The target is a PIN domain-containing protein from Sphingomonadales.

Target sequence: MIDAQFDSDILIDALNGVEAARGEIRRAGRKSISRVSWTEVMSAADPASVKAVEAFLGCFQVEEIGDAVARRAAALRAERKGLTLADAFVLATAQISGRILVTRNIKVFPASMPGIRVPYTL

Starting nanobody, numbered sequentially: QVQLQESGGGTVQPGGSLKLSCSAAPETDISDLAMGWFRQAPGQEREFVAGILGFLGVTYYADSVKGRFTISRDNAMNAVYLQMNSVKAEDTAVYYCAARKGLIKSRGSRGEYYWGQGTQVTVSS

Co-folded model of the target and the binder:
Amino acid sequence: MIDAQFDSDILIDALNGVEAARGEIRRAGRKSISRVSWTEVMSAADPASVKAVEAFLGCFQVEEIGDAVARRAAALRAERKGLTLADAFVLATAQISGRILVTRNIKVFPASMPGIRVPYTL
Amino acid sequence: QVQLQESGGGTVQPGGSLKLSCSAAPETDISDLAMGWFRQAPGQEREFVAGILGFLGVTYYADSVKGRFTISRDNAMNAVYLQMNSVKAEDTAVYYCAARKGLIKSRGSRGEYYWGQGTQVTVSS
Repeated sequence: MIDAQFDSDILIDALNGVEAARGEIRRAGRKSISRVSWTEVMSAADPASVKAVEAFLGCFQVEEIGDAVARRAAALRAERKGLTLADAFVLATAQISGRILVTRNIKVFPASMPGIRVPYTL
Repeated sequence: QVQLQESGGGTVQPGGSLKLSCSAAPETDISDLAMGWFRQAPGQEREFVAGILGFLGVTYYADSVKGRFTISRDNAMNAVYLQMNSVKAEDTAVYYCAARKGLIKSRGSRGEYYWGQGTQVTVSS
């Protein structure tokens, strides 16, 4: 049982019926998402599906951007040229909460990176 | 193409109960679809009532029915149900079963609702 934070790519895959993504979510212990990932998924929702997508996201603990997350994100950006603000918040959220970040975004979050799980490729 | 058939409509007294059913043809597996119920009273626009996602068993409801109506899914029967309890006069409407494949915007395709023909629910003393 792994306490996991899911990146928006995994969430979108699950909503699109990708079984590998659904399996990752089912196997997780405590499930969380950053507010950034919440926002990205909600912005991708078909207008007629907003209630359904919001209800799905309600199954996850949403981690807000507070002072600790913001300070960590700033440090990550200072260390890593080219890390976007959004990706910095996503990573910082996982690090502050002590959760594994589950993602398909291997260009930003390679599987070799500590605290990263890349469970499948598409 | 998704074909849906509603049943279970009828007349019920205020405070009573009624169970609506919606089934799909055997070749259509509804377990991967977002399913729901909508209703339309005379002179009103069609409004959302309840929805269910197969994944994680997520259900959600319009505020007006929350606590009184329960949506459920039986994958073996390829069916979705709406249990209507403590019904009120305001619940009088044609009830439509709906299905939707796409929840996320995608290039070149758009998710649309597939609708049943509707079943009348009338709440009267």

All structures and binding changes here are computational predictions, not experimental observations.

How do Phe55Leu, Val58Phe and Tyr113Glu together change the nanobody's predicted affinity?

Result: They probably lower it, so the starting design remains the running best. In CDR2, Phe55 lies against target Ala14, Arg22, Ile25, Arg26 and Phe56. Leu55 instead meets target Glu19, and the binder shifts, with Phe58 reaching target Ile25. In CDR3, Glu113 loses tyrosine's hydrogen bond to the target Ala48 backbone.

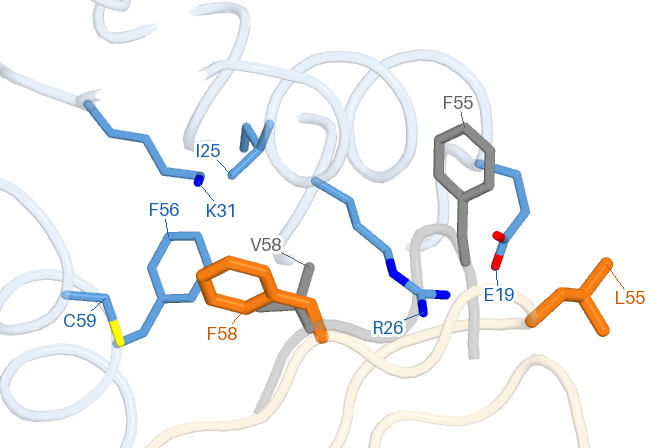
Phe55Leu and Val58Phe near target Glu19, Ile25 and Phe56, with the old binder overlaid on the new pose (old side chains gray, new orange, target blue). These views use one predicted model apiece and draw its polar contacts as dashes; the text goes by what most predictions agree on, which may be fewer bonds.

Is the Phe55Ser, Ile104Gly, Lys105Ile variant modelled as a stronger binder?

Result: No, it is predicted to be much weaker. No reliable binding arrangement emerges. The edits remove the ring at 55, the CDR3 side chain resting on target Leu15 and Ala44, and the lysine lying along target Ser43 to Pro47, plausibly stripping away too much buried surface.

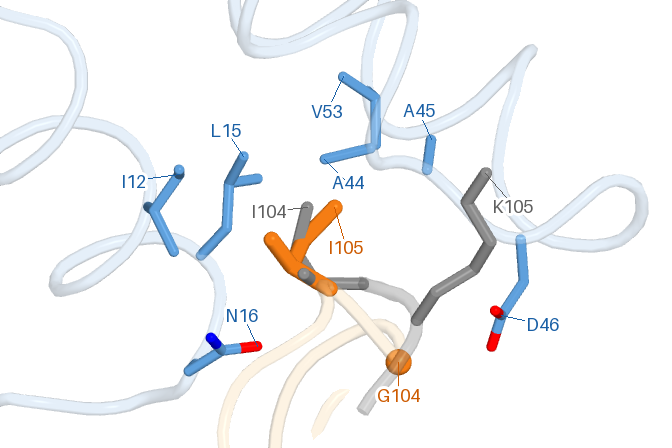
Lys105Ile and Ile104Gly beside target Leu15, Ala44 and Asp46.

Is the Asp32Lys, Phe55Trp, Lys101Gln variant predicted to bind less well than the running best?

Result: No; better binding is predicted, and it becomes the running best. In CDR1, Lys32 replaces a salt bridge to target Arg22 with one to Glu19, and adds a backbone hydrogen bond with Arg22. Trp55 keeps a large ring against target Arg22 and reaches Leu15. Gln101, in CDR3, only grazes the target, while binder Leu103 gains backbone bonds with target Leu15 and Asn16. No single edit can be credited.

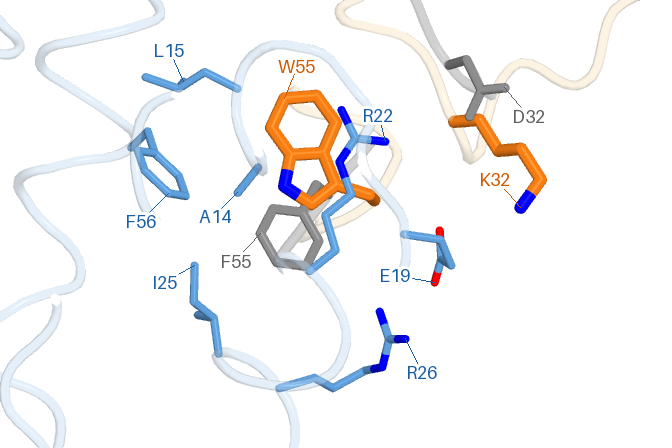
Phe55Trp and Asp32Lys near target Leu15, Glu19 and Arg22.

Are Leu33Tyr, Leu53Ile and Arg100Lys expected to increase affinity?

Result: No; a decrease is expected. Position 33 in CDR1 makes no lasting contact either way, Ile53 in CDR2 still meets target Phe56, and Lys100 in CDR3 keeps the salt bridge to target Asp46. These contacts explain little, although binder residues 103 and 104 lose backbone bonds with target Asn16.

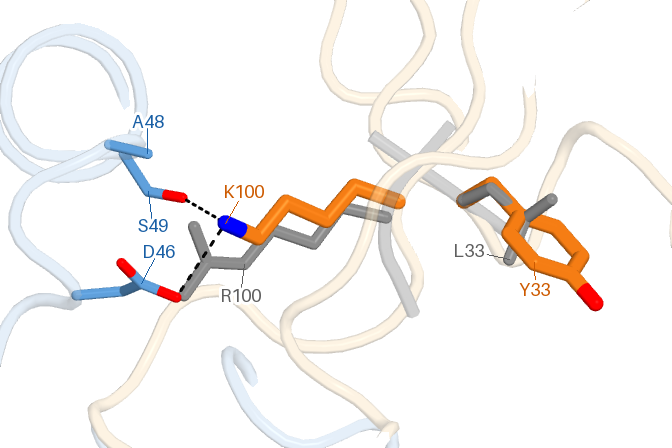
Arg100Lys and Leu33Tyr, with target Asp46, Ala48 and Ser49.

What effect do Leu53Val, Leu103Phe and Gly111Asn have on computed affinity?

Result: Predicted affinity falls sharply. The shorter Val53 loses leucine's contact with target Phe56. In CDR3, Phe103 reaches target Val53 but gives up backbone bonds with Leu15, Asn16 and Ser49. Asn111 adds a hydrogen bond to target Asp46, apparently too little to compensate.

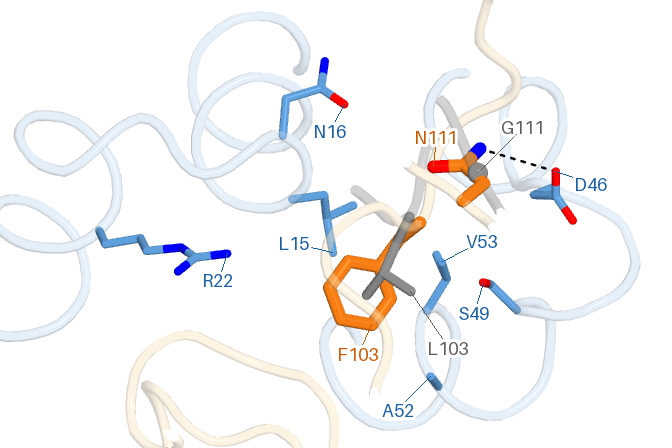
Leu103Phe and Gly111Asn near target Leu15, Asp46 and Val53.

Do Gly102Ser, Lys105Arg and Gly111Asn compromise modelled binding relative to the running best?

Result: No, they are a predicted improvement, and all are carried forward. Each CDR3 residue they replace only brushes the target. Ser102 now hydrogen-bonds to target Asn16, Arg105 to the backbone of target Ala44 and Ala45, and Asn111 to target Asp46. These donors seem well suited to the exposed polar groups, although some backbone bonds from binder residues 103 and 104 disappear.

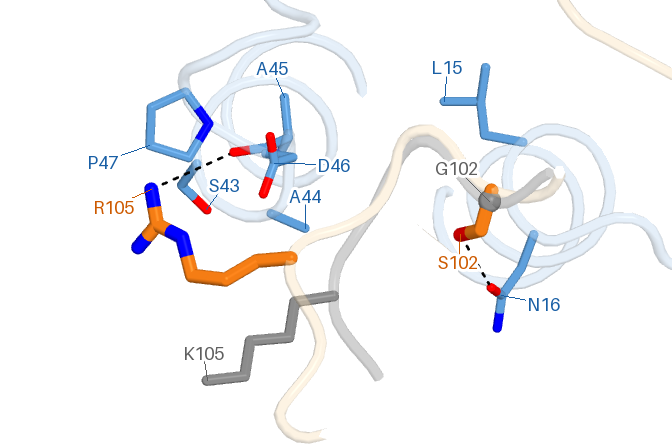
Lys105Arg and Gly102Ser beside target Asn16, Ala44 and Ala45.

How do Leu53Asn and Leu103Phe change predicted affinity?

Result: They probably lower it greatly. Polar Asn53 scarcely reaches target Phe56, a ring that leucine covers. Phe103 keeps leucine's contacts and adds target Val53, so the lost nonpolar contact at binder position 53 is the more visible explanation, though neither edit is tested alone.

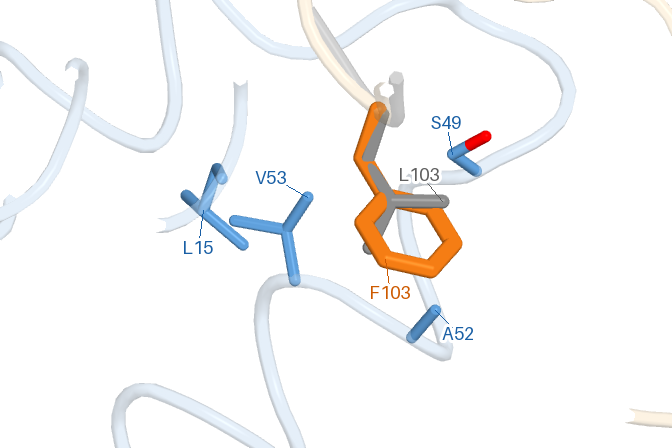
Leu103Phe among target Leu15, Ser49, Ala52 and Val53.

Is the Val58Leu, Arg100Tyr, Gln101Phe variant predicted to be a stronger binder?

Result: No, it is modelled as far weaker. Leu58 meets target Ala55 and Cys59 just as valine does, and position 101 remains peripheral. Uncharged Tyr100 loses both the salt bridge to target Asp46 and the hydrogen bond to Ser49, which is the likeliest cost.

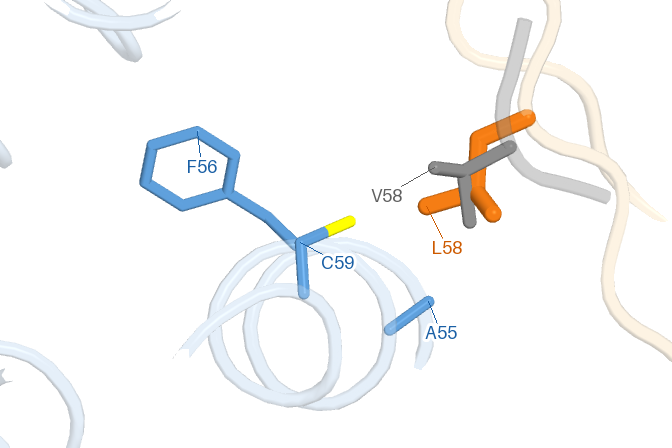
Val58Leu beside target Ala55, Phe56 and Cys59.

Is the Leu53Lys, Ile104Val variant expected to bind less well than the running best?

Result: Yes, much weaker binding is expected. The complex cannot be modelled with confidence. Lysine brings a charge to a position facing target Phe56, while valine shortens a side chain nestled among target Ile12, Leu15, Asn16 and Ala44. Either could undermine the nonpolar packing.

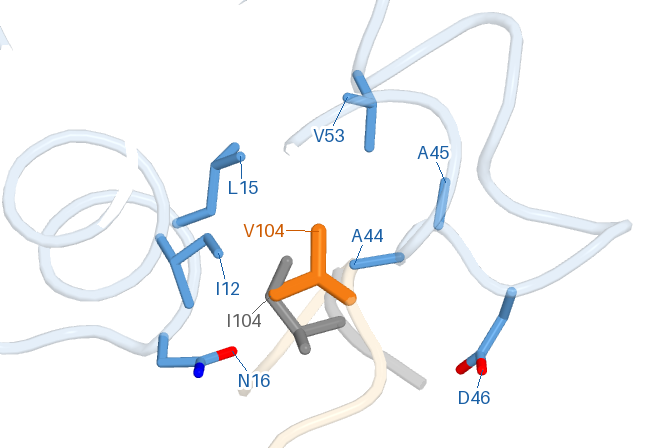
Ile104Val near target Ile12, Leu15, Asn16 and Ala44.

Are Ser102Gly and Arg105Tyr expected to increase affinity?

Result: No; a large decrease is expected. Returning to glycine removes the hydrogen bond to target Asn16, and Tyr105 makes neither of arginine's bonds to the backbone of target Ala44 and Ala45. Binder Asn111 also loses its bond to target Asp46. Backbone bonds regained at binder residues 103 and 104 seem a poor exchange.

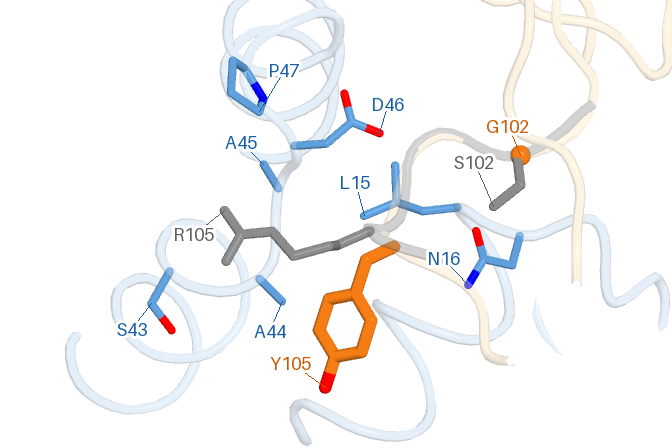
Arg105Tyr and Ser102Gly beside target Asn16, Ala44 and Asp46.

What do Leu53Pro and Gln101Leu do to predicted affinity?

Result: Computed affinity drops steeply. Pro53 rests on target Ala52 instead of Phe56, and its rigid ring may distort CDR2. Binder Trp55 loses its backbone bond with target Arg26, and framework Phe48 leaves target Lys51. Position 101 makes only glancing contact before and after.

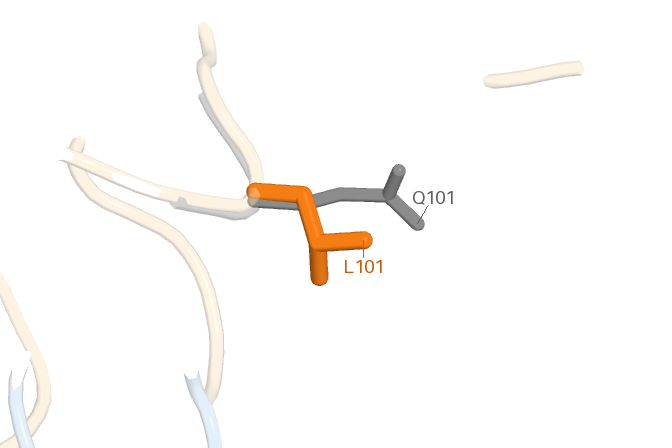
Gln101Leu, with no target residue near enough to draw.

Do Lys32Thr, Trp55Arg and Ser102Tyr compromise modelled binding relative to the running best?

Result: Yes, they are predicted to compromise it severely. No dependable pose is found. Threonine cannot form Lys32's salt bridge to target Glu19, Arg55 puts positive charge near target Arg22 and Arg26, and tyrosine may be too bulky for serine's place against target Asn16.

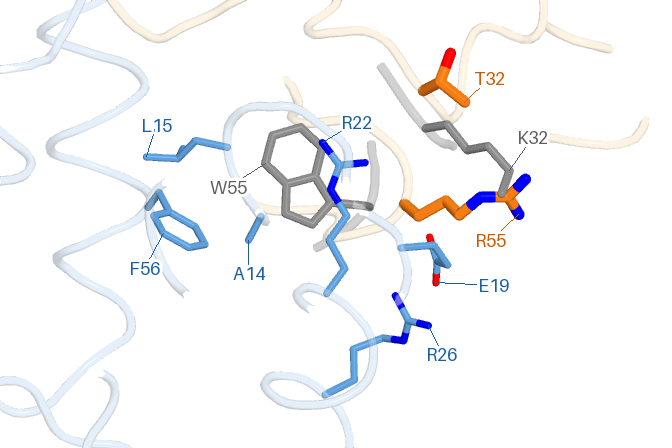
Trp55Arg and Lys32Thr near target Glu19, Arg22 and Arg26.

How do Trp55His, Tyr60Met and Arg100His change computed affinity?

Result: They probably lower it substantially. His55 leaves target Arg22 and Arg26 for a backbone bond with Glu19. In CDR2, Met60 keeps target Ala55 but trades Lys51 and Ala52 for Phe56. His100, shorter than arginine and mostly uncharged, loses the salt bridge to target Asp46. The binder shifts, suggesting that several anchors have loosened together.

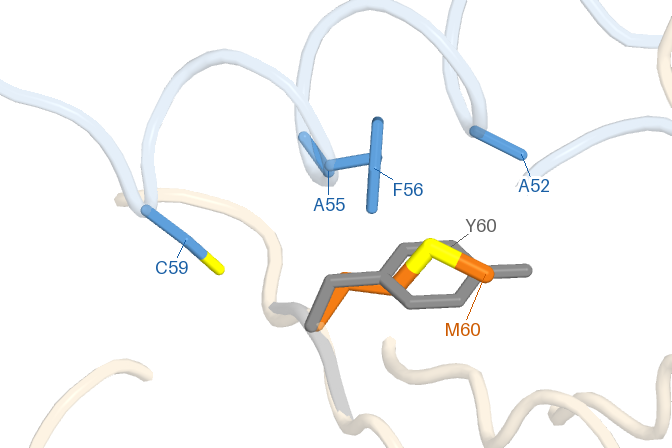
Tyr60Met near target Ala52, Ala55 and Phe56, with the old binder overlaid on the new pose.

Is the Trp55Ile, Arg100Tyr, Ile104His variant modelled as a stronger binder?

Result: No, it is predicted to bind far more weakly. Its placement on the target is uncertain. The edits remove the ring against target Arg22 and the charge paired with Asp46, and put a polar ring beside target Ile12 and Leu15. Any of these could contribute.

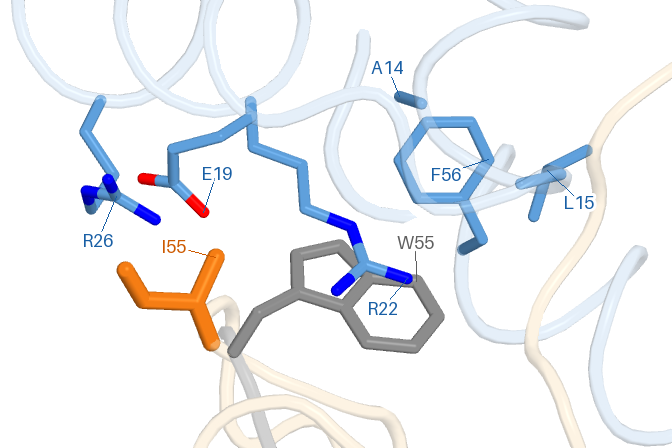
Trp55Ile near target Leu15, Arg22 and Arg26, with the variant overlaid on the earlier design's pose.

Is the Leu56Ile, Arg100Lys variant predicted to bind less well than the running best?

Result: No; better binding is expected, and both edits are kept. In CDR2, Ile56 retains contact with target Phe56 and adds Cys59, perhaps fitting this nonpolar patch more closely. Lys100 preserves arginine's bonds to target Asp46 and Ser49. Arg100Lys also appears in an earlier variant predicted to be weaker, so it may simply be tolerated.

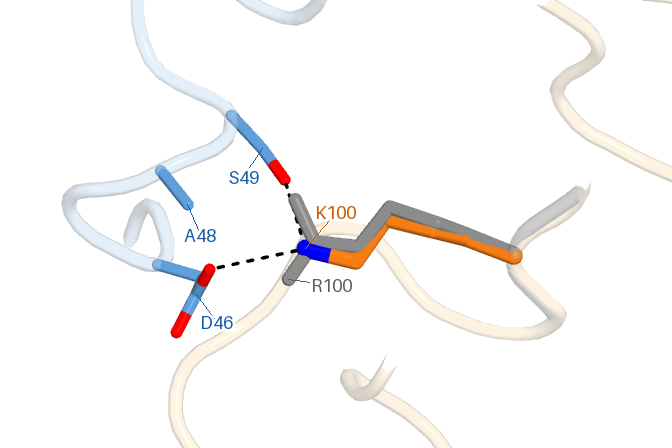
Arg100Lys beside target Asp46, Ala48 and Ser49.

This variant is the overall best, with a confidently modelled interface and much stronger predicted binding than the start. It carries Asp32Lys, Phe55Trp, Leu56Ile, Arg100Lys, Lys101Gln, Gly102Ser, Lys105Arg and Gly111Asn.

Final sequence: QVQLQESGGGTVQPGGSLKLSCSAAPETDISKLAMGWFRQAPGQEREFVAGILGWIGVTYYADSVKGRFTISRDNAMNAVYLQMNSVKAEDTAVYYCAAKQSLIRSRGSRNEYYWGQGTQVTVSS

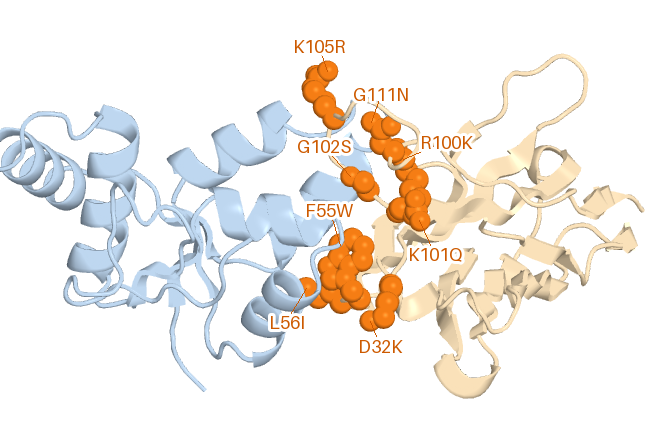
The final complex, with the target pale blue, the binder pale orange and side chains that differ from the start as orange spheres.

The predictions favor a nonpolar CDR2: Leu53, Ile56 and Val58 over the target's Ala55, Phe56 and Cys59 patch, Tyr60 against target Lys51 and Ala52, and a large aromatic residue at 55 against target Arg22, where CDR1's Lys32 also sits. In CDR3, they favor Leu103 and Ile104 around target Leu15, a positive charge at 100 for target Asp46, and hydrogen-bond donors at 102, 105 and 111 for target Asn16, the Ser43 to Ala45 backbone and Asp46, respectively.

Because edits always come in groups, individual preferences remain inferences. The predictions argue against replacing Leu53, Leu103 or Ile104, putting smaller or charged side chains at 55, removing the charge at 100, or placing isoleucine or tyrosine at 105.